# Mutating a minibinder against a HEPN domain protein

The target is a MAE-28990/MAE-18760-like HEPN domain-containing protein from Pseudomonadota.

Target sequence: MRAIIADLEDREYSIRRLLDHVDEVSEVRGKIDVIVVLKSTVFISLYNNVEATVYAVIEKIHDLASSLEYDELIQPLKTKTLRYSFGKTAGAFMLDPQRVVLEEHALRSSNARFPTLSDYLRRQSLFSGNVDARKLNVIGISYGMPKLLFSKFNAEHMLWVKNKRNKIAHGEQSMSDGGQGLKTLDLRRASDSVSIILREFIAASDLYLKNRAYHKASLSHQASVRQVSSQDQLA

Starting binder sequence: MDVEKFLEKTKDFSKENLEALIEILKGNVNVYAAQALPSDEDGDVNGDDLSEDEFERQYEENVAGVEELIEKLEARL

Modelled complex:
Amino acid sequence: MRAIIADLEDREYSIRRLLDHVDEVSEVRGKIDVIVVLKSTVFISLYNNVEATVYAVIEKIHDLASSLEYDELIQPLKTKTLRYSFGKTAGAFMLDPQRVVLEEHALRSSNARFPTLSDYLRRQSLFSGNVDARKLNVIGISYGMPKLLFSKFNAEHMLWVKNKRNKIAHGEQSMSDGGQGLKTLDLRRASDSVSIILREFIAASDLYLKNRAYHKASLSHQASVRQVSSQDQLA
Amino acid sequence: MDVEKFLEKTKDFSKENLEALIEILKGNVNVYAAQALPSDEDGDVNGDDLSEDEFERQYEENVAGVEELIEKLEARL
Repeated sequence: MRAIIADLEDREYSIRRLLDHVDEVSEVRGKIDVIVVLKSTVFISLYNNVEATVYAVIEKIHDLASSLEYDELIQPLKTKTLRYSFGKTAGAFMLDPQRVVLEEHALRSSNARFPTLSDYLRRQSLFSGNVDARKLNVIGISYGMPKLLFSKFNAEHMLWVKNKRNKIAHGEQSMSDGGQGLKTLDLRRASDSVSIILREFIAASDLYLKNRAYHKASLSHQASVRQVSSQDQLA
Repeated sequence: MDVEKFLEKTKDFSKENLEALIEILKGNVNVYAAQALPSDEDGDVNGDDLSEDEFERQYEENVAGVEELIEKLEARL
């Protein structure tokens, strides 16, 4: 996790420098066209930092869990192994519970291993430009992490960053339109909110890895652990 | 979540298959709660537009639904 934190710090520093430059240029008349494009660039950069950080964390989980045999995995990772082995609808218990039971028996018998992230992504996806606080929890829960309690203020800002980035990246807004009517202070608040959420996710993931919470044998030790507040995650 | 439809689909399970299904469900309560919203085959919710409050409410309802399903399946043993 130290390397992941260092990379996040470098990305946050770059965004702070960009925002400082926006403030400097805002003091100069005749630069409105540049300013609005630079503000749109902040959203794109913030969102790229979200995806890069989440990818790095999940890759670390896959690297450590890929040394395990199927029966050593917790159930959420067994489900991901089913999907890797049998396709996207594997483990969809509401559609076909009998098939799920049969596929699970087959993997148990074959002593399958958890895939590396590189192998997993040849058949599956991790996300598709849709990472906000809700999606981050869905991803974490799918790996057997506890659901995190993000502040509503921070979650709303992260959602805003995702939605704004998508409108710009998909052509619904130009770079000029995306930056109009925005205050640099609001962009700094969004940057701070994204930083807080990503650090909460990294801290929870670090605890998950340190406790080997991907390993079935760790479940009896983990039985008393419930939903954990964001403040508790930082301890 | 339609607990009655699911119970009907599993009514003829052997004890061994029912125990296997229950083990899978118990280990995946939170996964299925987060992913069991309609039409999401890969466990991503159809909720790119869901507010945080809407997601939280649906998640809690889904947890309760999965736990109810597990209790009813266990009663068959």

All structures and binding effects here are computed, not measured.

## E23->S/E52->R

In the starting binder, E23 on helix 2 only grazes target Q75 and K216, while E52 on helix 3 rests against target A155. Applied to this design, E23->S/E52->R is predicted to strongly disfavor binding, so the start remains the running best.

The variant cannot be placed reliably on the target, leaving no contacts to interpret. An arginine at 52 might be repelled by nearby target R134, but either mutation could be responsible.

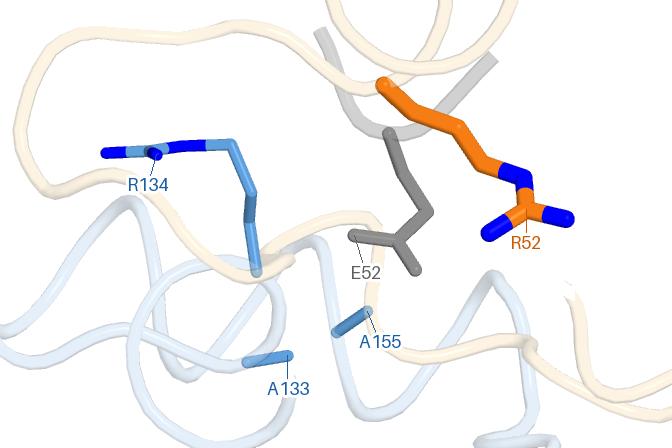
E52->R with the variant laid onto the earlier pose, showing the old side chain in gray, the new one in orange, and target A133, R134 and A155 in blue. These views use one predicted model apiece and draw its polar contacts as dashes; some don't hold up in repeat predictions, and the text doesn't count them.

## L21->F/E56->D

Here L21->F/E56->D is examined. L21 on helix 2 touches target P97 and V101, and E56 on helix 3 forms a salt bridge with target K147. Predicted binding is enhanced, and both mutations are carried forward.

Each new residue keeps its predecessor's partners. The larger phenylalanine may cover the nonpolar patch more fully, though this variant alone cannot divide the credit.

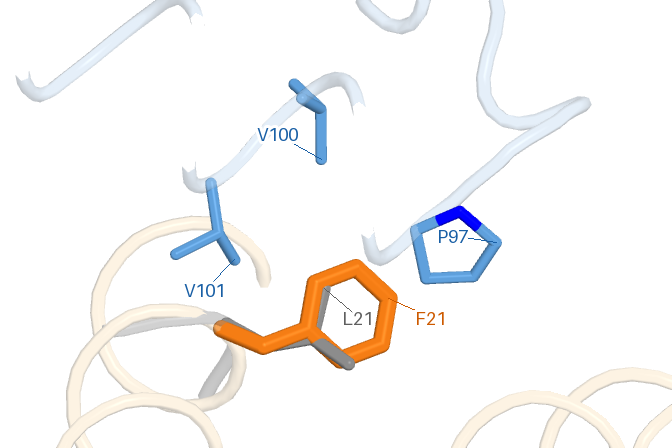
L21->F beside target P97, V100 and V101.

## L37->I

Binder L37 sits in a loop and brushes target V138. Introducing L37->I is expected to leave binding about the same, and the running best keeps leucine.

The pose shifts, and I37 finds no lasting partner. So marginal a contact probably has little to contribute.

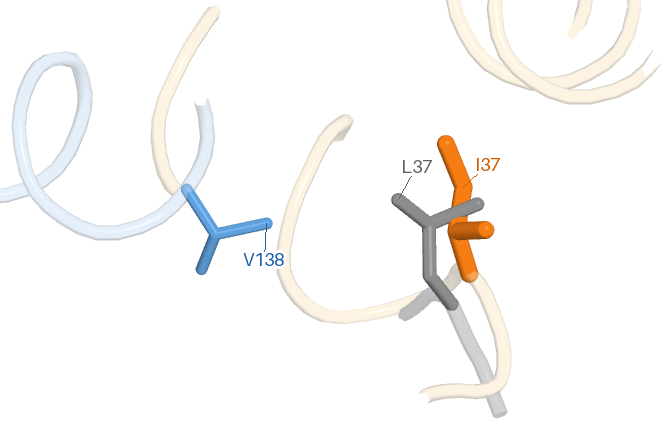
L37->I near target V138.

## G47->V

Loop residue G47 hydrogen-bonds to target R134 through its backbone. Applied to the running best, G47->V favors binding in the prediction and is kept.

V47 retains that bond and adds side-chain packing against R134. As the pose shifts, binder V45 meets target V138 and binder A34 leaves target I141. Valine plausibly suits the arginine's hydrocarbon stem, and it may also restrain a flexible loop.

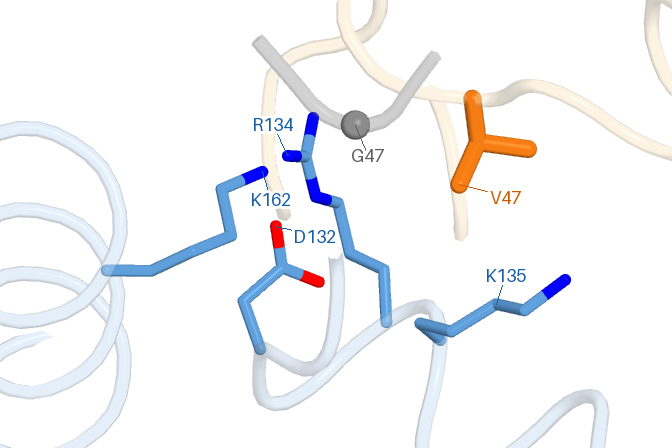
G47->V among target D132, R134, K135 and K162.

## V47->R/L50->M

Here V47->R/L50->M changes loop residues whose backbones both bond to target R134, with V47 also leaning against it. Modelled binding is diminished, so the pair is dropped.

In a shifted pose, M50 keeps its bond, but R47 hardly reaches R134 and binder D48 loses its backbone bond to it. Placing one positive charge beside another is a plausible cause, although the methionine may contribute.

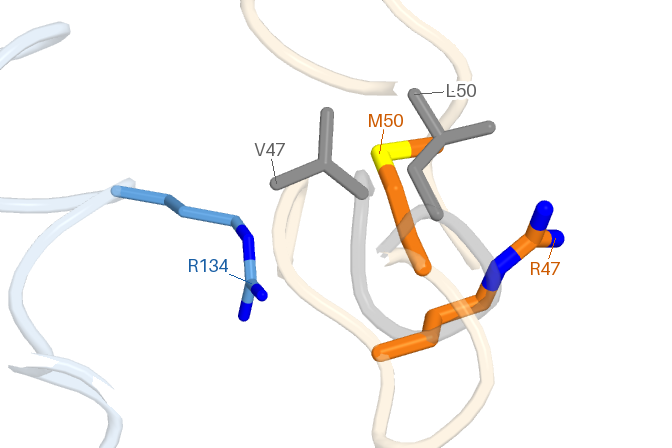
V47->R/L50->M around target R134, with the old binder laid onto the new pose.

## Q35->F/E52->F

Q35 on helix 2 lies against target A90, G91 and M94. Binder E52 now touches target A155 and R134, forming a salt bridge with the latter. Introducing Q35->F/E52->F is predicted to raise binding, and this becomes the running best.

F35 settles against target R83, A90, F93 and M94, while F52 spreads over target R134, A155, E156 and L159. Added nonpolar packing apparently outweighs the lost salt bridge, though neither ring can be credited separately.

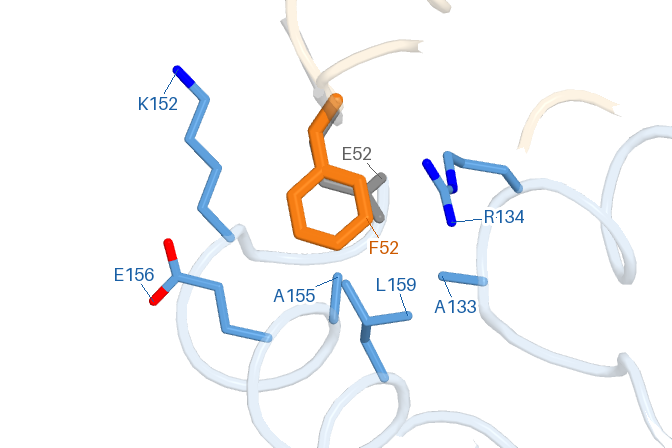
E52->F amid target A133, R134, K152, A155, E156 and L159.

## F13->Q

F13, in the loop after helix 1, covers target P97 and Q98. Applied to the running best, F13->Q disfavors computed binding and is set aside.

Q13 touches only P97, and binder K9 loses both its contact with that proline and its hydrogen bond to the backbone of target L95. Aromatic rings stack well on proline, and a flexible, polar glutamine probably supports this region less well.

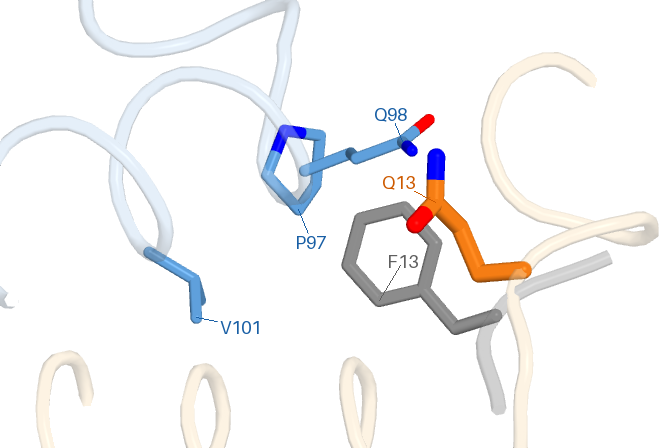
F13->Q next to target P97, Q98 and V101.

## N30->L/F52->Y

Here the variant is N30->L/F52->Y. N30 on helix 2 skims target I141, and F52 lies across target R134, A155, E156 and L159. Predicted binding is diminished, and the running best stands.

L30 remains peripheral. Y52 touches target A133, R134 and A155 but gives up E156 and L159. The added hydroxyl may displace the ring, though its effect is not isolated.

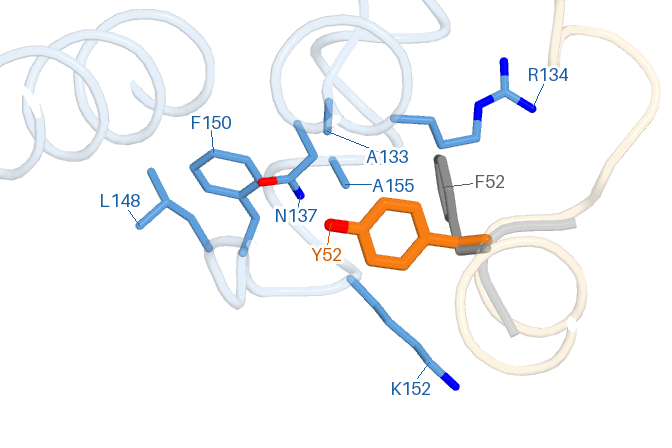
F52->Y with target A133, R134, N137, L148, F150, K152 and A155.

## I24->L

I24 on helix 2 rests against target E104. Introducing I24->L leaves modelled binding essentially intact, and isoleucine stays.

L24 touches target Q75 instead. The two isomers seem to trade one modest contact for another.

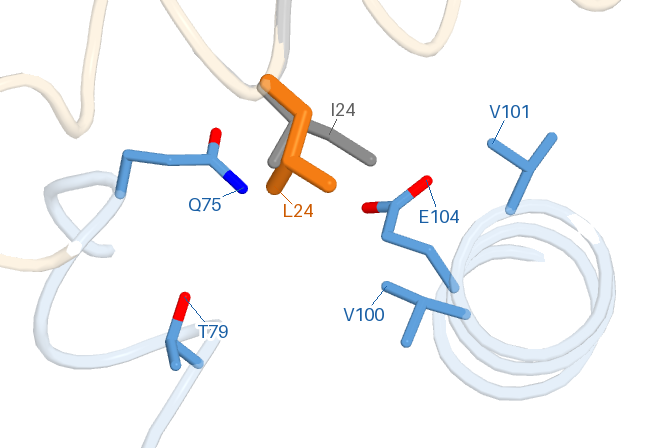
I24->L among target Q75, T79, V100, V101 and E104.

## F35->W/V47->D

Binder F35 contacts target R83, A90, F93 and M94, while V47 holds target R134 through backbone and side chain. Applied to the running best, F35->W/V47->D is predicted to disfavor binding and is not kept.

W35 retains only A90 and M94. D47 forms salt bridges with target R134 and K162 and a hydrogen bond with target N163, but sits near the negative target D132. An oversized ring, charge repulsion or lost valine packing could each outweigh the new polar bonds.

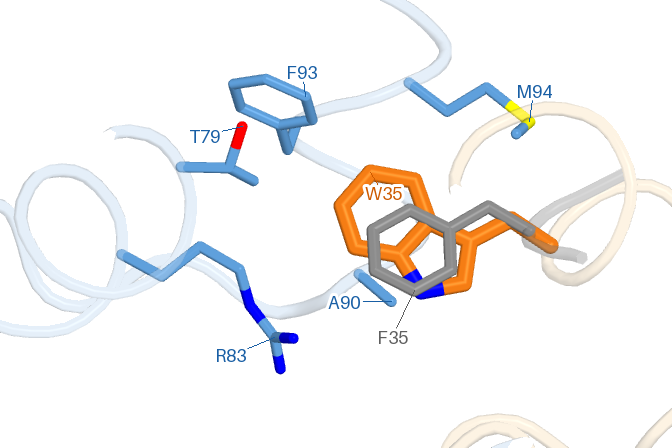
F35->W beside target T79, R83, A90, F93 and M94.

## L37->K/D44->E

Here L37->K/D44->E is examined in the binder's long loop, where L37 grazes target V138 and D44 rests on target T89. Computed binding is diminished, so neither mutation goes forward.

K37 has no stable partner, and E44 only brushes target K135. The binder shifts, and its F35 loses target A90, F93 and M94. The loop changes may therefore act indirectly, by disturbing packing on helix 2.

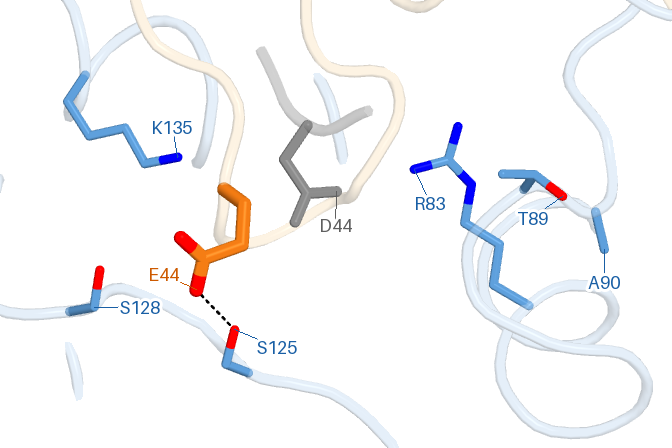
D44->E with target R83, T89, A90, S125, S128 and K135.

## D56->E

Binder D56 pairs with target K147. Introducing D56->E, which restores the starting residue, is expected to leave binding about level, and the running best keeps aspartate.

The salt bridge survives, although binder F55 loses target N137 and K147. Either acid seems to serve, which suggests that L21->F supplied the earlier gain from L21->F/E56->D.

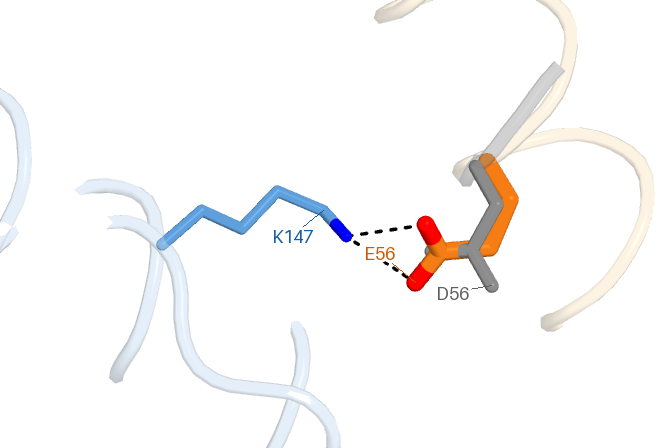
D56->E opposite target K147.

## N28->Y/A75->K

N28 on helix 2 touches target Q75 and hydrogen-bonds to target T79, while binder A75 on helix 3 has no regular partner. Applied to the running best, N28->Y/A75->K strongly disfavors predicted binding and is discarded.

Y28 meets target Q75 and P76 without the hydrogen bond, and binder K75 stays unengaged. The pose shifts, pulling binder N17 and F21 off target V101. The likelier explanation is that tyrosine is too bulky for a small polar site, though the lysine cannot be excluded.

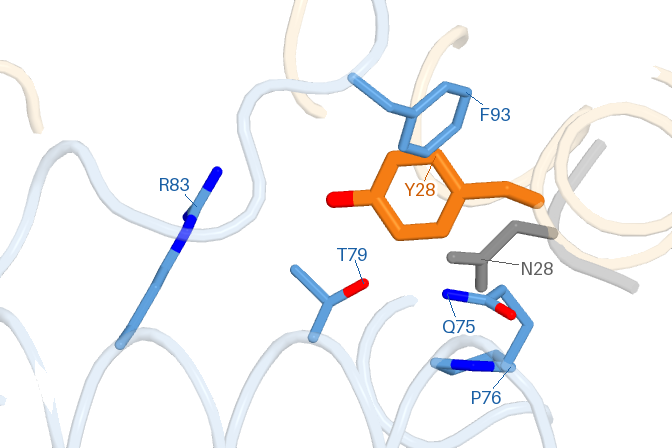
N28->Y among target Q75, P76, T79, R83 and F93.

## D53->H

Here D53->H replaces a helix 3 acid that forms a salt bridge with target K152. Predicted binding is largely unaffected, and D53 stays.

H53 makes no persistent contact, while binder I24 picks up target V101. The bridge may be worth little, as is common where water competes for charged groups.

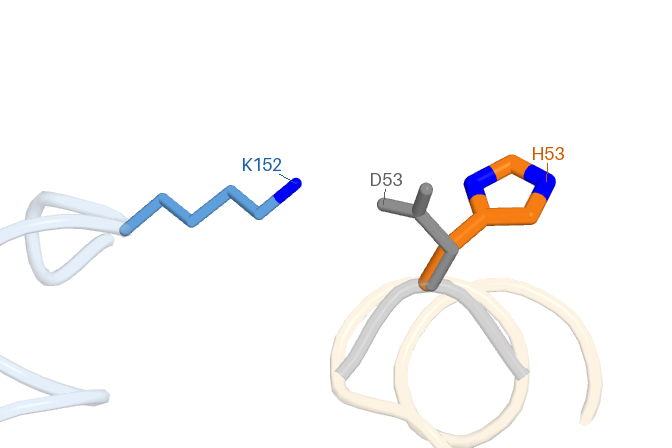
D53->H near target K152.

## D53->Q

The same aspartate, still paired with target K152, now becomes a neutral amide. Introducing D53->Q leaves computed binding roughly intact, and the running best is unchanged.

Q53 also fails to engage the target. With both replacements tolerated, this salt bridge looks dispensable.

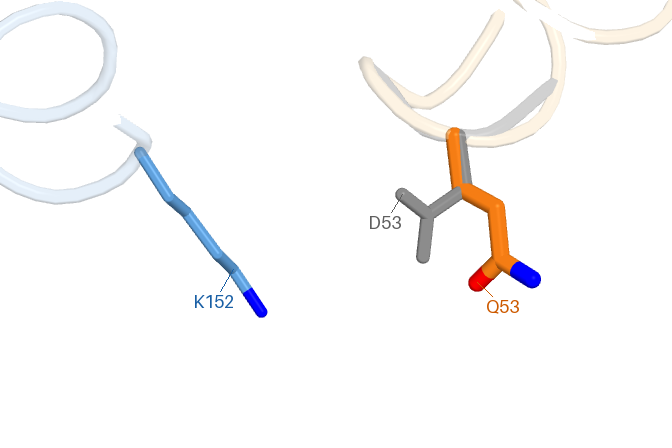
D53->Q near target K152.

## L50->W/F55->Q

The backbone of loop residue L50 bonds to target R134, and F55 on helix 3 nestles among target R134, N137, V138 and K147. Applied to the running best, L50->W/F55->Q is predicted to disfavor binding heavily and is rejected.

W50 loses hold of the target, and Q55 keeps only R134. The pose shifts, separating binder Y32 from target M94 and binder F35 from target R83. Removing a well-seated ring, crowding the loop with tryptophan, or both could explain the drop.

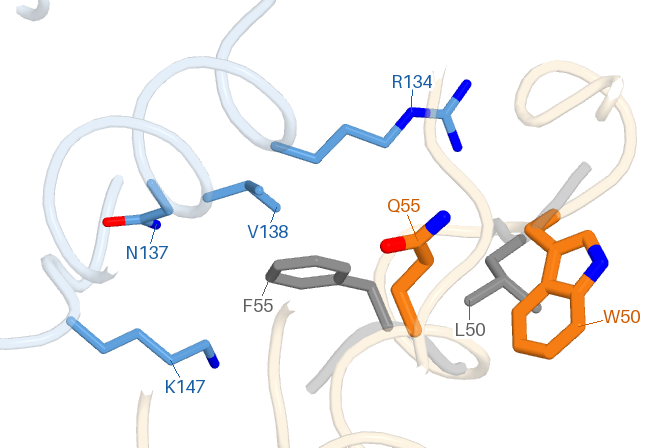
L50->W/F55->Q with target R134, N137, V138 and K147.

## Y32->M/F52->L

Here Y32->M/F52->L is examined. Y32 on helix 2 lies against target F93 and M94, and F52 against target R134, A155, E156 and L159. Modelled binding is diminished, so both aromatics stay.

M32 no longer reaches F93, and L52 falls short of L159. Both replacements are hydrophobic, which suggests that ring size and shape matter at one or both positions.

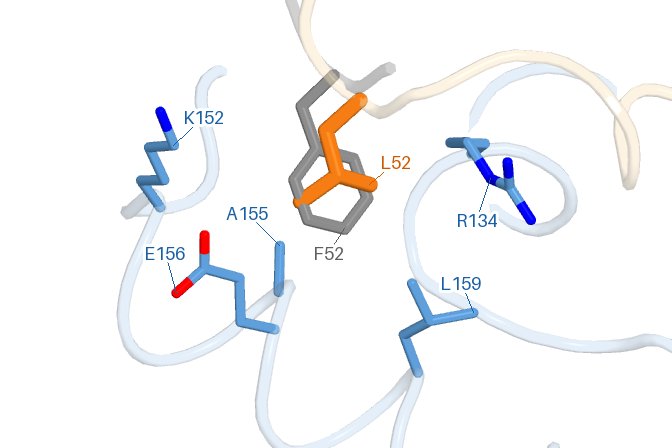
F52->L beside target R134, K152, A155, E156 and L159.

## D44->K/V45->M

In the long loop, D44 touches target T89 and V45 touches target V138. Introducing D44->K/V45->M is expected to lower binding, and the running best holds.

M45 keeps its partner, but K44 has none. Lysine may be unwelcome near target R83, although the contacts do not settle which mutation costs more.

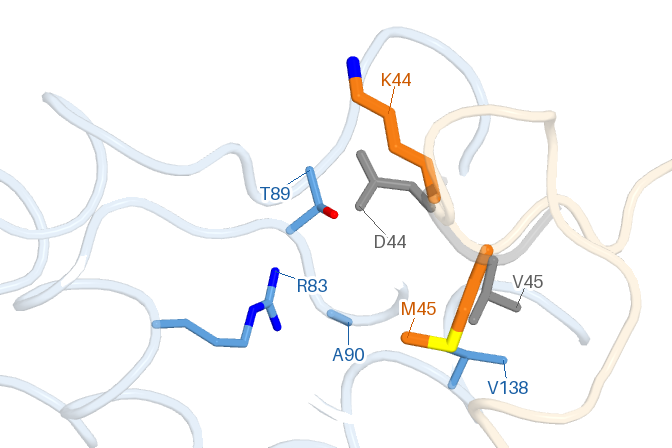
D44->K/V45->M with target R83, T89, A90 and V138.

## The overall best design

The best design carries L21->F/Q35->F/G47->V/E52->F/E56->D. Its predicted binding is far better than that of the start, and its interface is modelled with confidence.

Final binder sequence: MDVEKFLEKTKDFSKENLEAFIEILKGNVNVYAAFALPSDEDGDVNVDDLSFDEFDRQYEENVAGVEELIEKLEARL

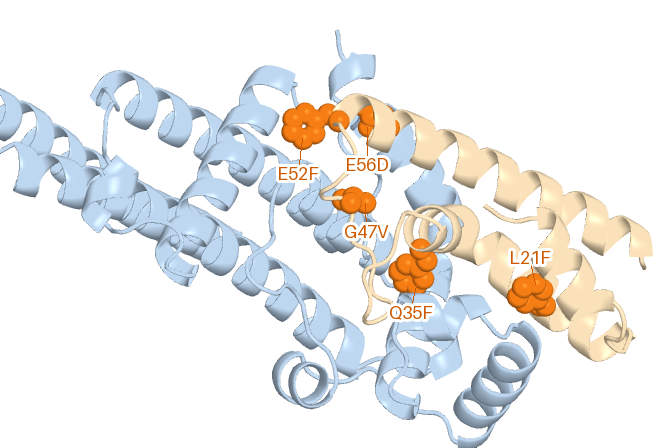
The whole final complex, with the target in pale blue, the binder in pale orange and the side chains that differ from the start as orange spheres.

## What this target wants from a binder

The predictions favor aromatic packing on two target surfaces. On the stretch from A90 to V101, binder F13 and F21 meet target P97, while binder Y32 and F35 cover target F93 and M94. Around target R134, binder F52 extends toward target L159, and binder F55 toward target V138 and K147. Phenylalanine appears in the best variants at 35 and 52, ahead of those with tryptophan at 35 or tyrosine or leucine at 52, though these comparisons all involve paired mutations.

Between the two surfaces, the predictions favor a loop that holds target R134 through backbone hydrogen bonds, with a compact, nonpolar valine at 47. They also support keeping the small polar N28, which bonds to target T79, along with loop residues D44, V45 and L50. Binder positions 24, 37 and 56 tolerate conservative swaps, and 53 can lose its charge.

The changes to avoid, by these predictions, are polar replacements for F13 or F55, bulky rings at 28 or 50, either charge at 47, and positive residues at 44 or 52. Of these, only the change at 13 is tested alone, so the others are cautions drawn from pairs.